Client: The target is an acyl carrier protein from the Terrabacteria group. What chemical problem does its surface pose?

Consultant: The site is largely helical, with nonpolar side chains lying among small hydroxyl groups and acidic residues. A binder has to cover the greasy parts without stranding the polar groups beside them. All structures and binding effects here come from computation, not laboratory measurement.

Client: The target sequence is: MKDRILNILKSMDDSVDYVSETKLIDDKVIDSLTLTALISELESEFNIEIDMDDIVPENFNSVDAMTELVERLQDEQ

The starting design, an 85-residue minibinder, is: MSEEKREELLRRILGHMADRLKPRFPDPEEAEKVIEIVAETKTKDKDPDLDEIEEAFEKIDKIVEAKDEKIKKVVKKYLYAFVIF

Backbone model:
Amino acid sequence: MKDRILNILKSMDDSVDYVSETKLIDDKVIDSLTLTALISELESEFNIEIDMDDIVPENFNSVDAMTELVERLQDEQ
Amino acid sequence: MSEEKREELLRRILGHMADRLKPRFPDPEEAEKVIEIVAETKTKDKDPDLDEIEEAFEKIDKIVEAKDEKIKKVVKKYLYAFVIF
């Protein structure tokens, strides 16, 4: 699952070392357009719905956090 | 990020939005009007302020009517995502 998320991120910007980043949102490595695209791609790829309540920096600051979010949503939905 | 890449990301976003919204409209022209309104908020040189987002949502609310909350929920996500951060 983490590799599929990494592939989506690299399709948007392949110059970033996503594995090492823990402040993707806080340091504005991901801007609002990229975040919107990321959310829509995650929903499509994993057949989940990411609600507004889940769109918070702590869920998107690292690939590990994104992986945990996707896994949780797959279990709940 | 290059301008070409930003245009690519916008196309991907609008494609996903179209897939979600078009089945909910009996008239495909209405779906396209909604998509166009959202797209205008994302294509400007700078992020829209809250007044611009609320104006866009009011236009969409008139098109959708109050009956289909799923359309409004999807639209809010795309319009307001960057304001949350």

How do they meet?

Consultant: The binder's first helix runs along the target helix that includes L33, A37 and E41. Its fourth helix and tail reach target I25, L35, M52 and I55. Each candidate modifies the running best, initially this design, and substitutions always refer to the binder.

Client: Are E69P and A81I, both in helix 4, expected to enhance or reduce affinity?

Consultant: They are expected to enhance it, and the pair becomes the running best. A81 only grazes target T36, whereas I81 rests against L35, T36 and I55, plausibly filling a nonpolar gap. Position 69 has no stable contact either way. Binder K73 also gains a salt bridge to target D51, so isoleucine cannot take sole credit.

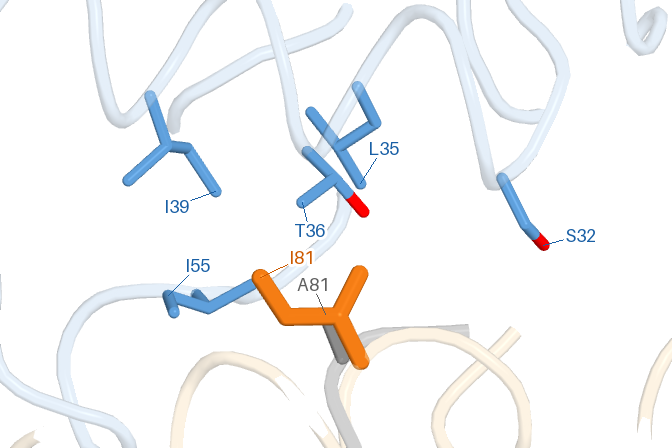
A81I near target L35, T36 and I55, with the old side chain gray, the new one orange and target residues blue. These views use one predicted model apiece and draw its polar contacts as dashes; the text goes by what most predictions agree on, which may be fewer bonds.

Client: Do R6N and K77R make it bind better?

Consultant: No, predicted binding is worse, so both are dropped. Position 6 still touches target L33, and R77 keeps the lysine's contacts, including the salt bridge to target E43. Binder H16 loses its hydrogen bond to target E41, but other bonds form, so the contacts offer no clear explanation.

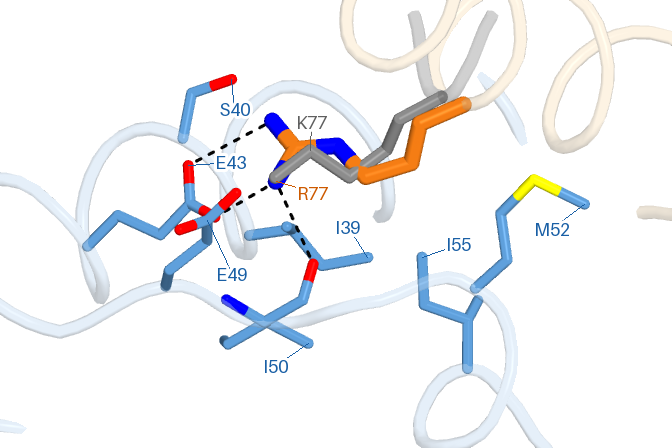
K77R beside target E43, I50, M52 and I55.

Client: Suppose I13V and F82A are introduced. What happens?

Consultant: Predicted binding improves, and both join the running best. In helix 1, valine keeps target T36 and A37 but gives up L33. In helix 4, alanine only brushes target S32, where phenylalanine lies against it. Binder D47 and Y78 gain hydrogen bonds to target S32 and S40, respectively. Perhaps less bulk lets the helices settle closer.

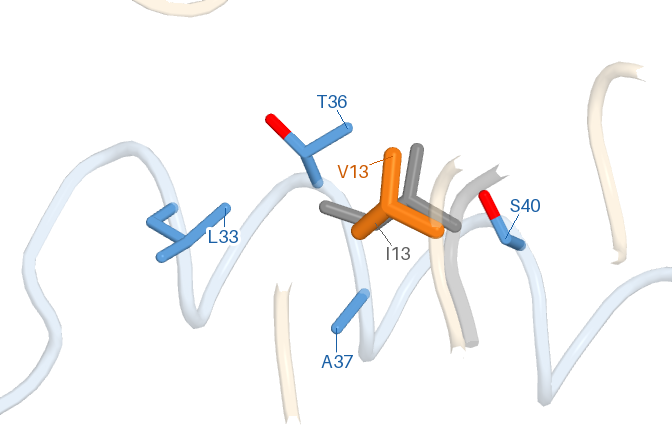
I13V facing target L33, T36 and A37.

Client: Are K5Q and K42E favourable?

Consultant: No, they are predicted to be strongly unfavourable and are discarded. K5 hydrogen-bonds to the backbone of target S11 and touches M12, while Q5 holds neither. In helix 2, K42 skims target L33 and T36, and E42 makes no lasting contact. Making the binder more negative may be costly against an acidic target.

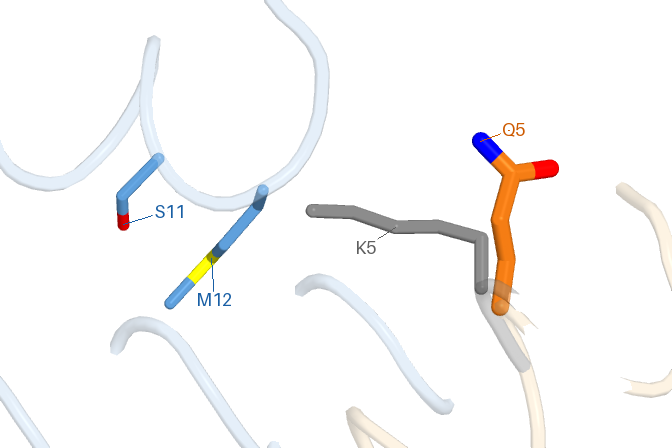
K5Q near target S11 and M12.

Client: Could E8V and L9M, in helix 1, boost binding?

Consultant: Yes, the model predicts a boost, and the running best takes both. Position 8 stays off the target, and M9 covers target M12, L33 and T34 just as leucine does. Binder L10 and V13 now reach target L33, although K5 loses its contacts. Flexible methionine may let the helix reseat, but removing an acid could also help.

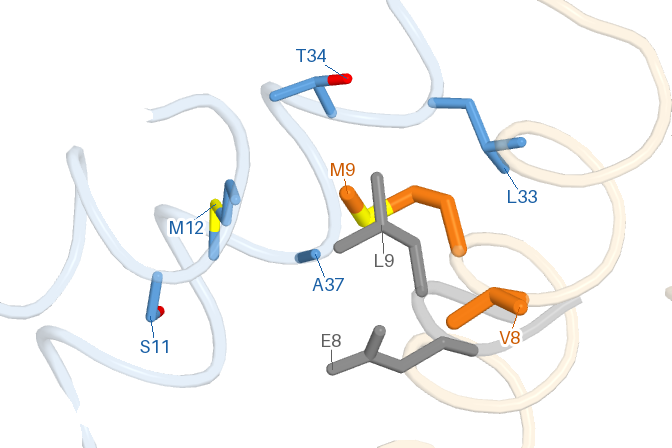
L9M and E8V, with target M12, L33 and T34.

Client: Assess whether M1Y and I81N damage binding.

Consultant: They do, severely in the prediction, so neither stays. Tyrosine loses the terminal methionine's faint contact with target D31 and T34. N81 gains a hydrogen bond to target T36 but lets go of L35 and I55. A polar amide probably makes a poor substitute for hydrocarbon between those two.

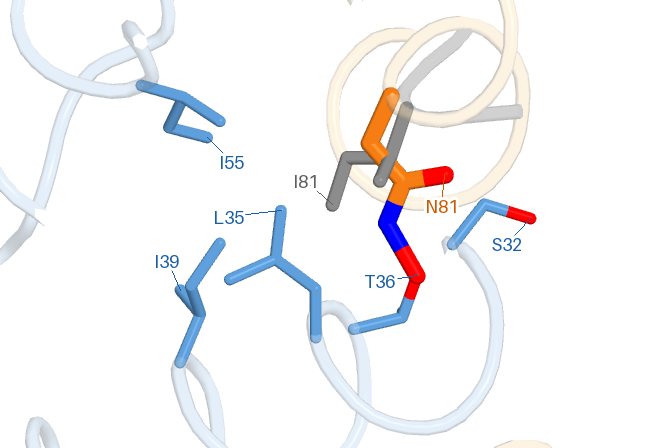
I81N among target L35, T36 and I55.

Client: Should L10V and T43V raise or lower affinity?

Consultant: They are expected to lower it sharply, and the running best stands. V10 still touches target L33, and position 43, in helix 2, has no regular target contact before or after. The contacts don't explain this. Valine is a weaker helix former than leucine, so the binder's own fold may suffer.

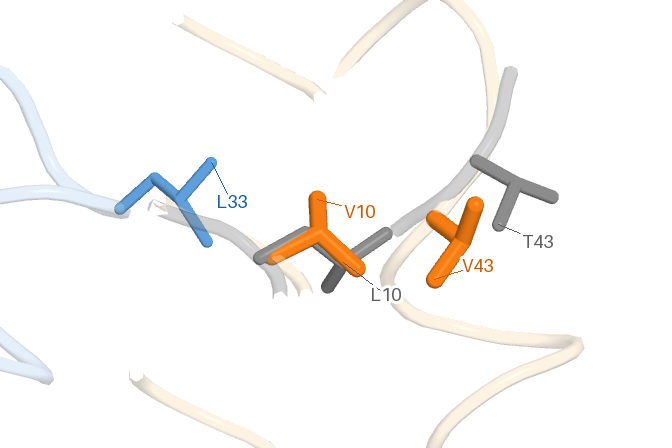
L10V and T43V, with target L33.

Client: Do H16Q and P28E give better binding?

Consultant: No, computed binding is much worse, and they are set aside. H16, in helix 1, lies against target S40 and E41 and hydrogen-bonds to E41. Glutamine keeps all that and adds a bond to S40, while position 28 remains out of contact. The contacts alone don't account for the decline.

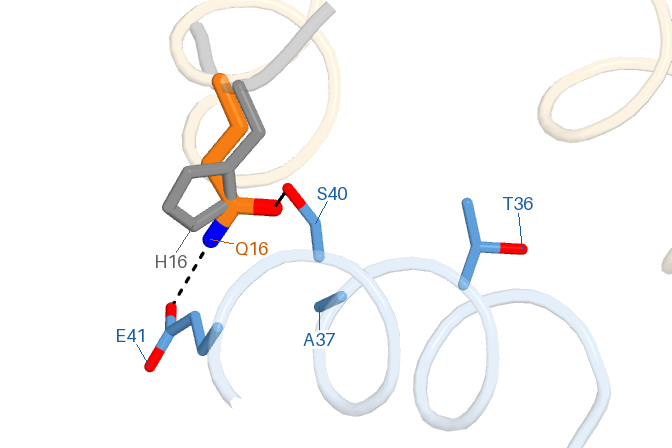
H16Q beside target S40 and E41.

Client: Suppose H16Q comes with L50M instead?

Consultant: Predicted binding weakens greatly, so this pair goes too. Q16 bonds to target S40 and E41 but no longer nestles against E41. Position 50, in helix 3, stays clear of the target. The shared substitution suggests histidine fits better, although glutamine is never tested alone.

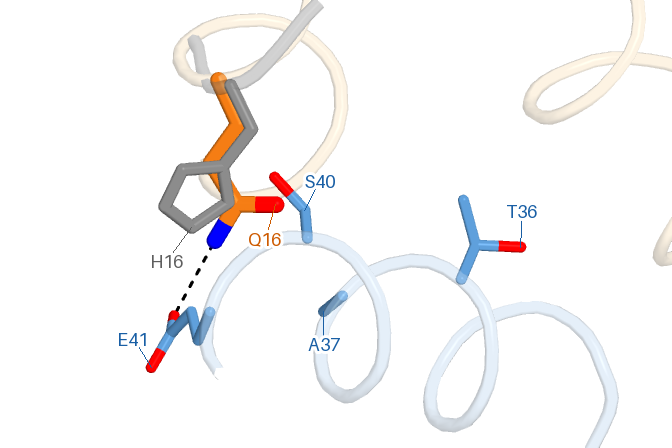
H16Q with target A37, S40 and E41.

Client: Would R6K and K77N be favourable changes?

Consultant: No, the prediction is very unfavourable, and neither is kept. K6 has only a glancing contact with target L33, which arginine covers. N77 retains the hydrogen bond to the backbone of target I50 but loses the E43 salt bridge and the contact with M52 and I55. Asparagine seems to lack both the charge and the reach.

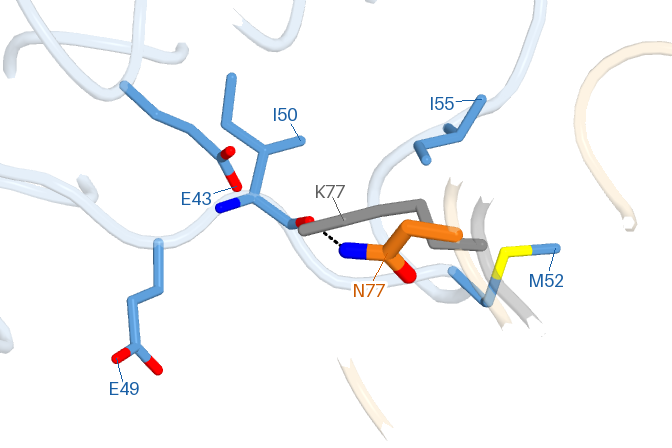
K77N near target E43, I50, M52 and I55.

Client: Could H16Q with R20Q strengthen binding?

Consultant: No, modelled binding falls steeply, and the running best is unchanged. Q16 keeps a bond to target E41 and adds one to the A37 backbone. R20, a helical turn along, forms a salt bridge with target E43 and bonds to S44 and the S40 backbone. Q20 manages only a bond to S40, so losing that network probably contributes.

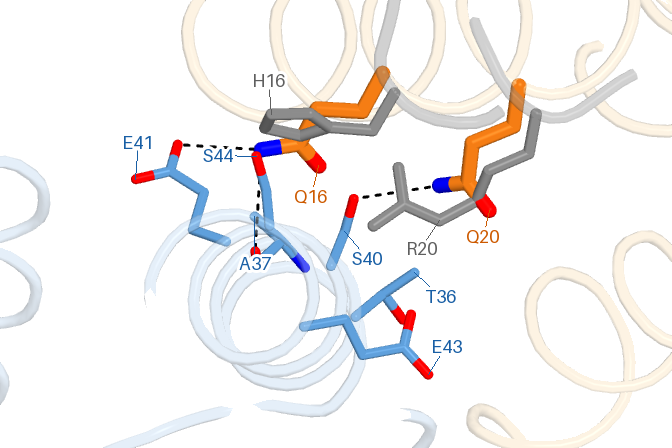
H16Q and R20Q along target S40, E41, E43 and S44.

Client: Do M1L and K42V harm binding?

Consultant: They do, with a large predicted loss, and are left behind. L1 makes firmer contact with target D31 than methionine does, and V42 loses lysine's light touch on target L33. Such small contact changes explain little, though removing a positive charge may matter.

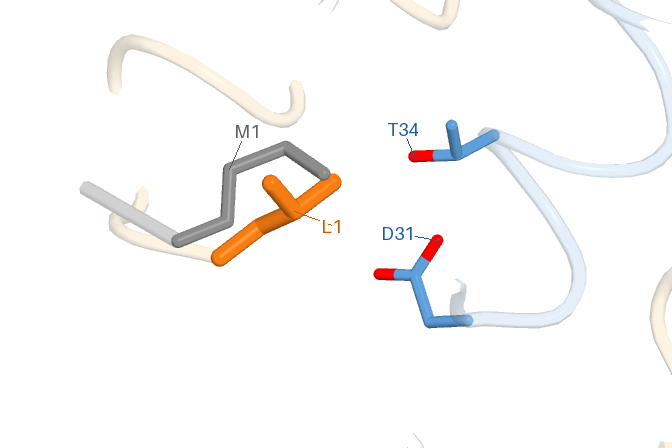
M1L near target D31 and T34.

Client: Are R6E and V13F expected to enhance or reduce affinity?

Consultant: They are expected to reduce it greatly, so both are dropped. E6 still touches target L33 but puts a negative charge near D31. F13 keeps only target T36, losing L33 and A37, and binder R12 loses its hold on target S11 and M12. Charge repulsion and an oversized ring are both plausible causes.

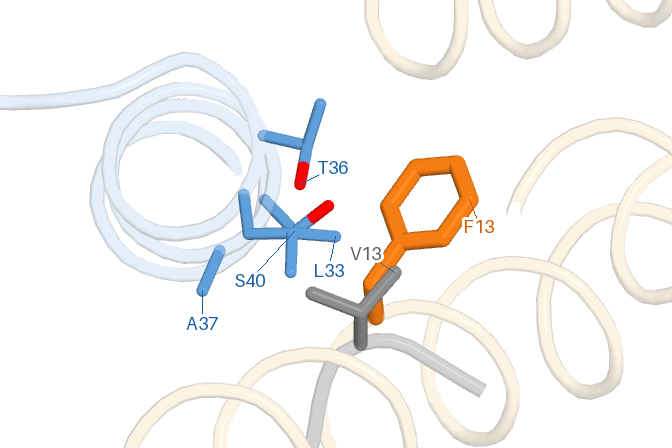
V13F facing target L33, T36 and A37.

Client: Does it bind better with H16F and D47Y?

Consultant: No, it is predicted to bind far worse, and neither carries forward. F16 sits against target S40 and E41 but cannot hydrogen-bond to E41 as histidine does. In a binder loop, Y47 loses aspartate's slight contact with target S32. Leaving a carboxylate against a nonpolar ring may be part of the cost.

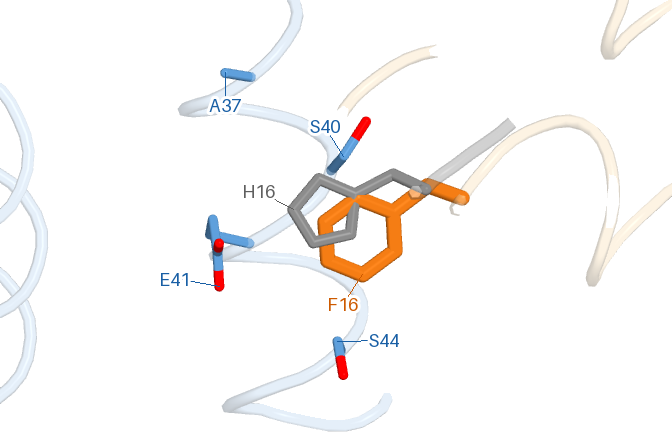
H16F beside target S40 and E41.

Client: What happens if V13E and R20E are introduced?

Consultant: Predicted binding weakens drastically, so the running best remains. E13 keeps target T36 but loses nonpolar L33 and A37. E20 gives up arginine's bonds and sets an acid next to target E43. Both placements look chemically unsuitable, though their effects cannot be separated.

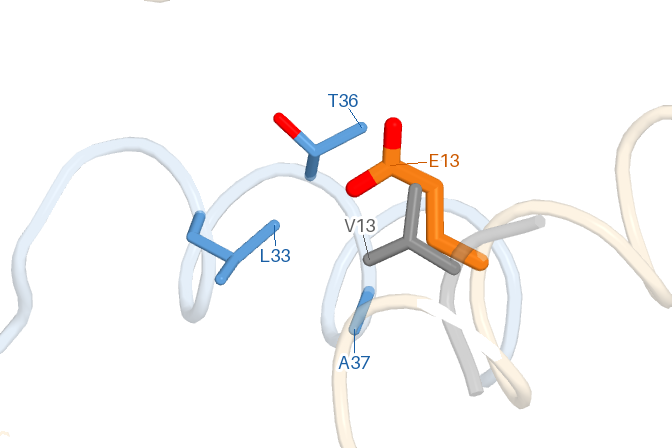
V13E near target L33, T36 and A37.

Client: Are M9T and F85W favourable?

Consultant: No, they are computed to be highly unfavourable and are not retained. T9 keeps target L33 but loses M12 and T34. The terminal F85 is surrounded by target I25, L35, I55, V56 and P57, while tryptophan reaches only I25 and L35. Threonine is probably too short, and tryptophan may be too wide for its hollow.

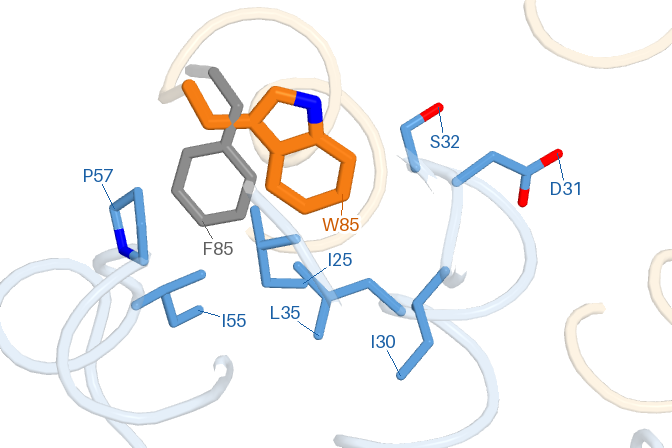
F85W among target I25, L35, I55 and P57.

Client: Could R6K with I81G boost binding?

Consultant: No, the model predicts a large drop, and both are discarded. K6 again only skims target L33. G81 trades isoleucine's firm contact with target L35, T36 and I55 for a faint brush with M52 and I55, and binder I84 loses target M52. Glycine likely leaves a cavity and may loosen the helix.

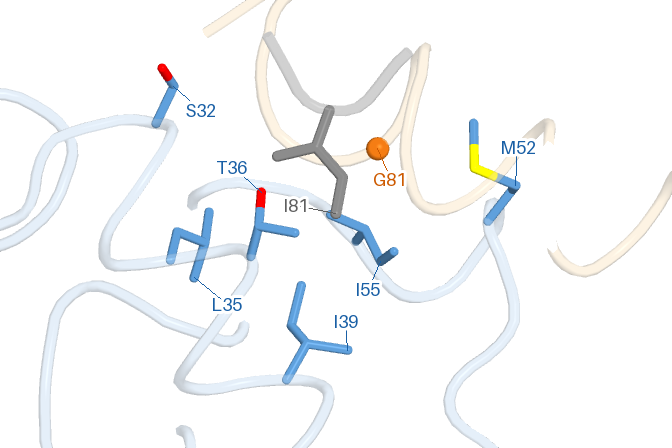
I81G near target L35, T36, M52 and I55.

Client: Which design comes out best overall?

Consultant: The one combining E8V, L9M, I13V, E69P, A81I and F82A. It is predicted to bind far better than the starting design, with a confidently modelled interface.

Its sequence is: MSEEKREVMLRRVLGHMADRLKPRFPDPEEAEKVIEIVAETKTKDKDPDLDEIEEAFEKIDKIVEAKDPKIKKVVKKYLYIAVIF

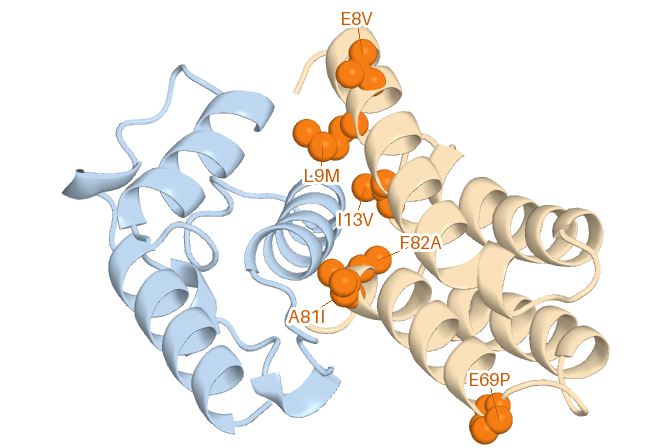
The whole final complex, with the target pale blue, the binder pale orange and side chains that differ from the start as orange spheres.

Client: So what does this target want from a binder?

Consultant: Substitutions come in pairs, so individual preferences are inferences. The predictions favor well-fitted nonpolar side chains in two places. Binder M9, L10 and a compact V13 gather around target L33. Binder I81 and F85 cover target L35 and I55, with I84 against M52.

Around these, they favor basic or hydrogen-bonding partners for the target's acids: binder R12 and H16 for target E41, R20 and K77 for E43, and K73 for E49 and D51. Binder Y78 bonds to target S40, and R6 lies against L33.

They disfavor designs with acids at binder 6, 13 or 20, larger rings at 13 or 85, a short side chain at 9 or 77, or asparagine or glycine at 81. They also favor keeping binder H16 and K42. An extra hydrogen bond is no guarantee of better predicted binding, particularly when it comes at the expense of nonpolar contact.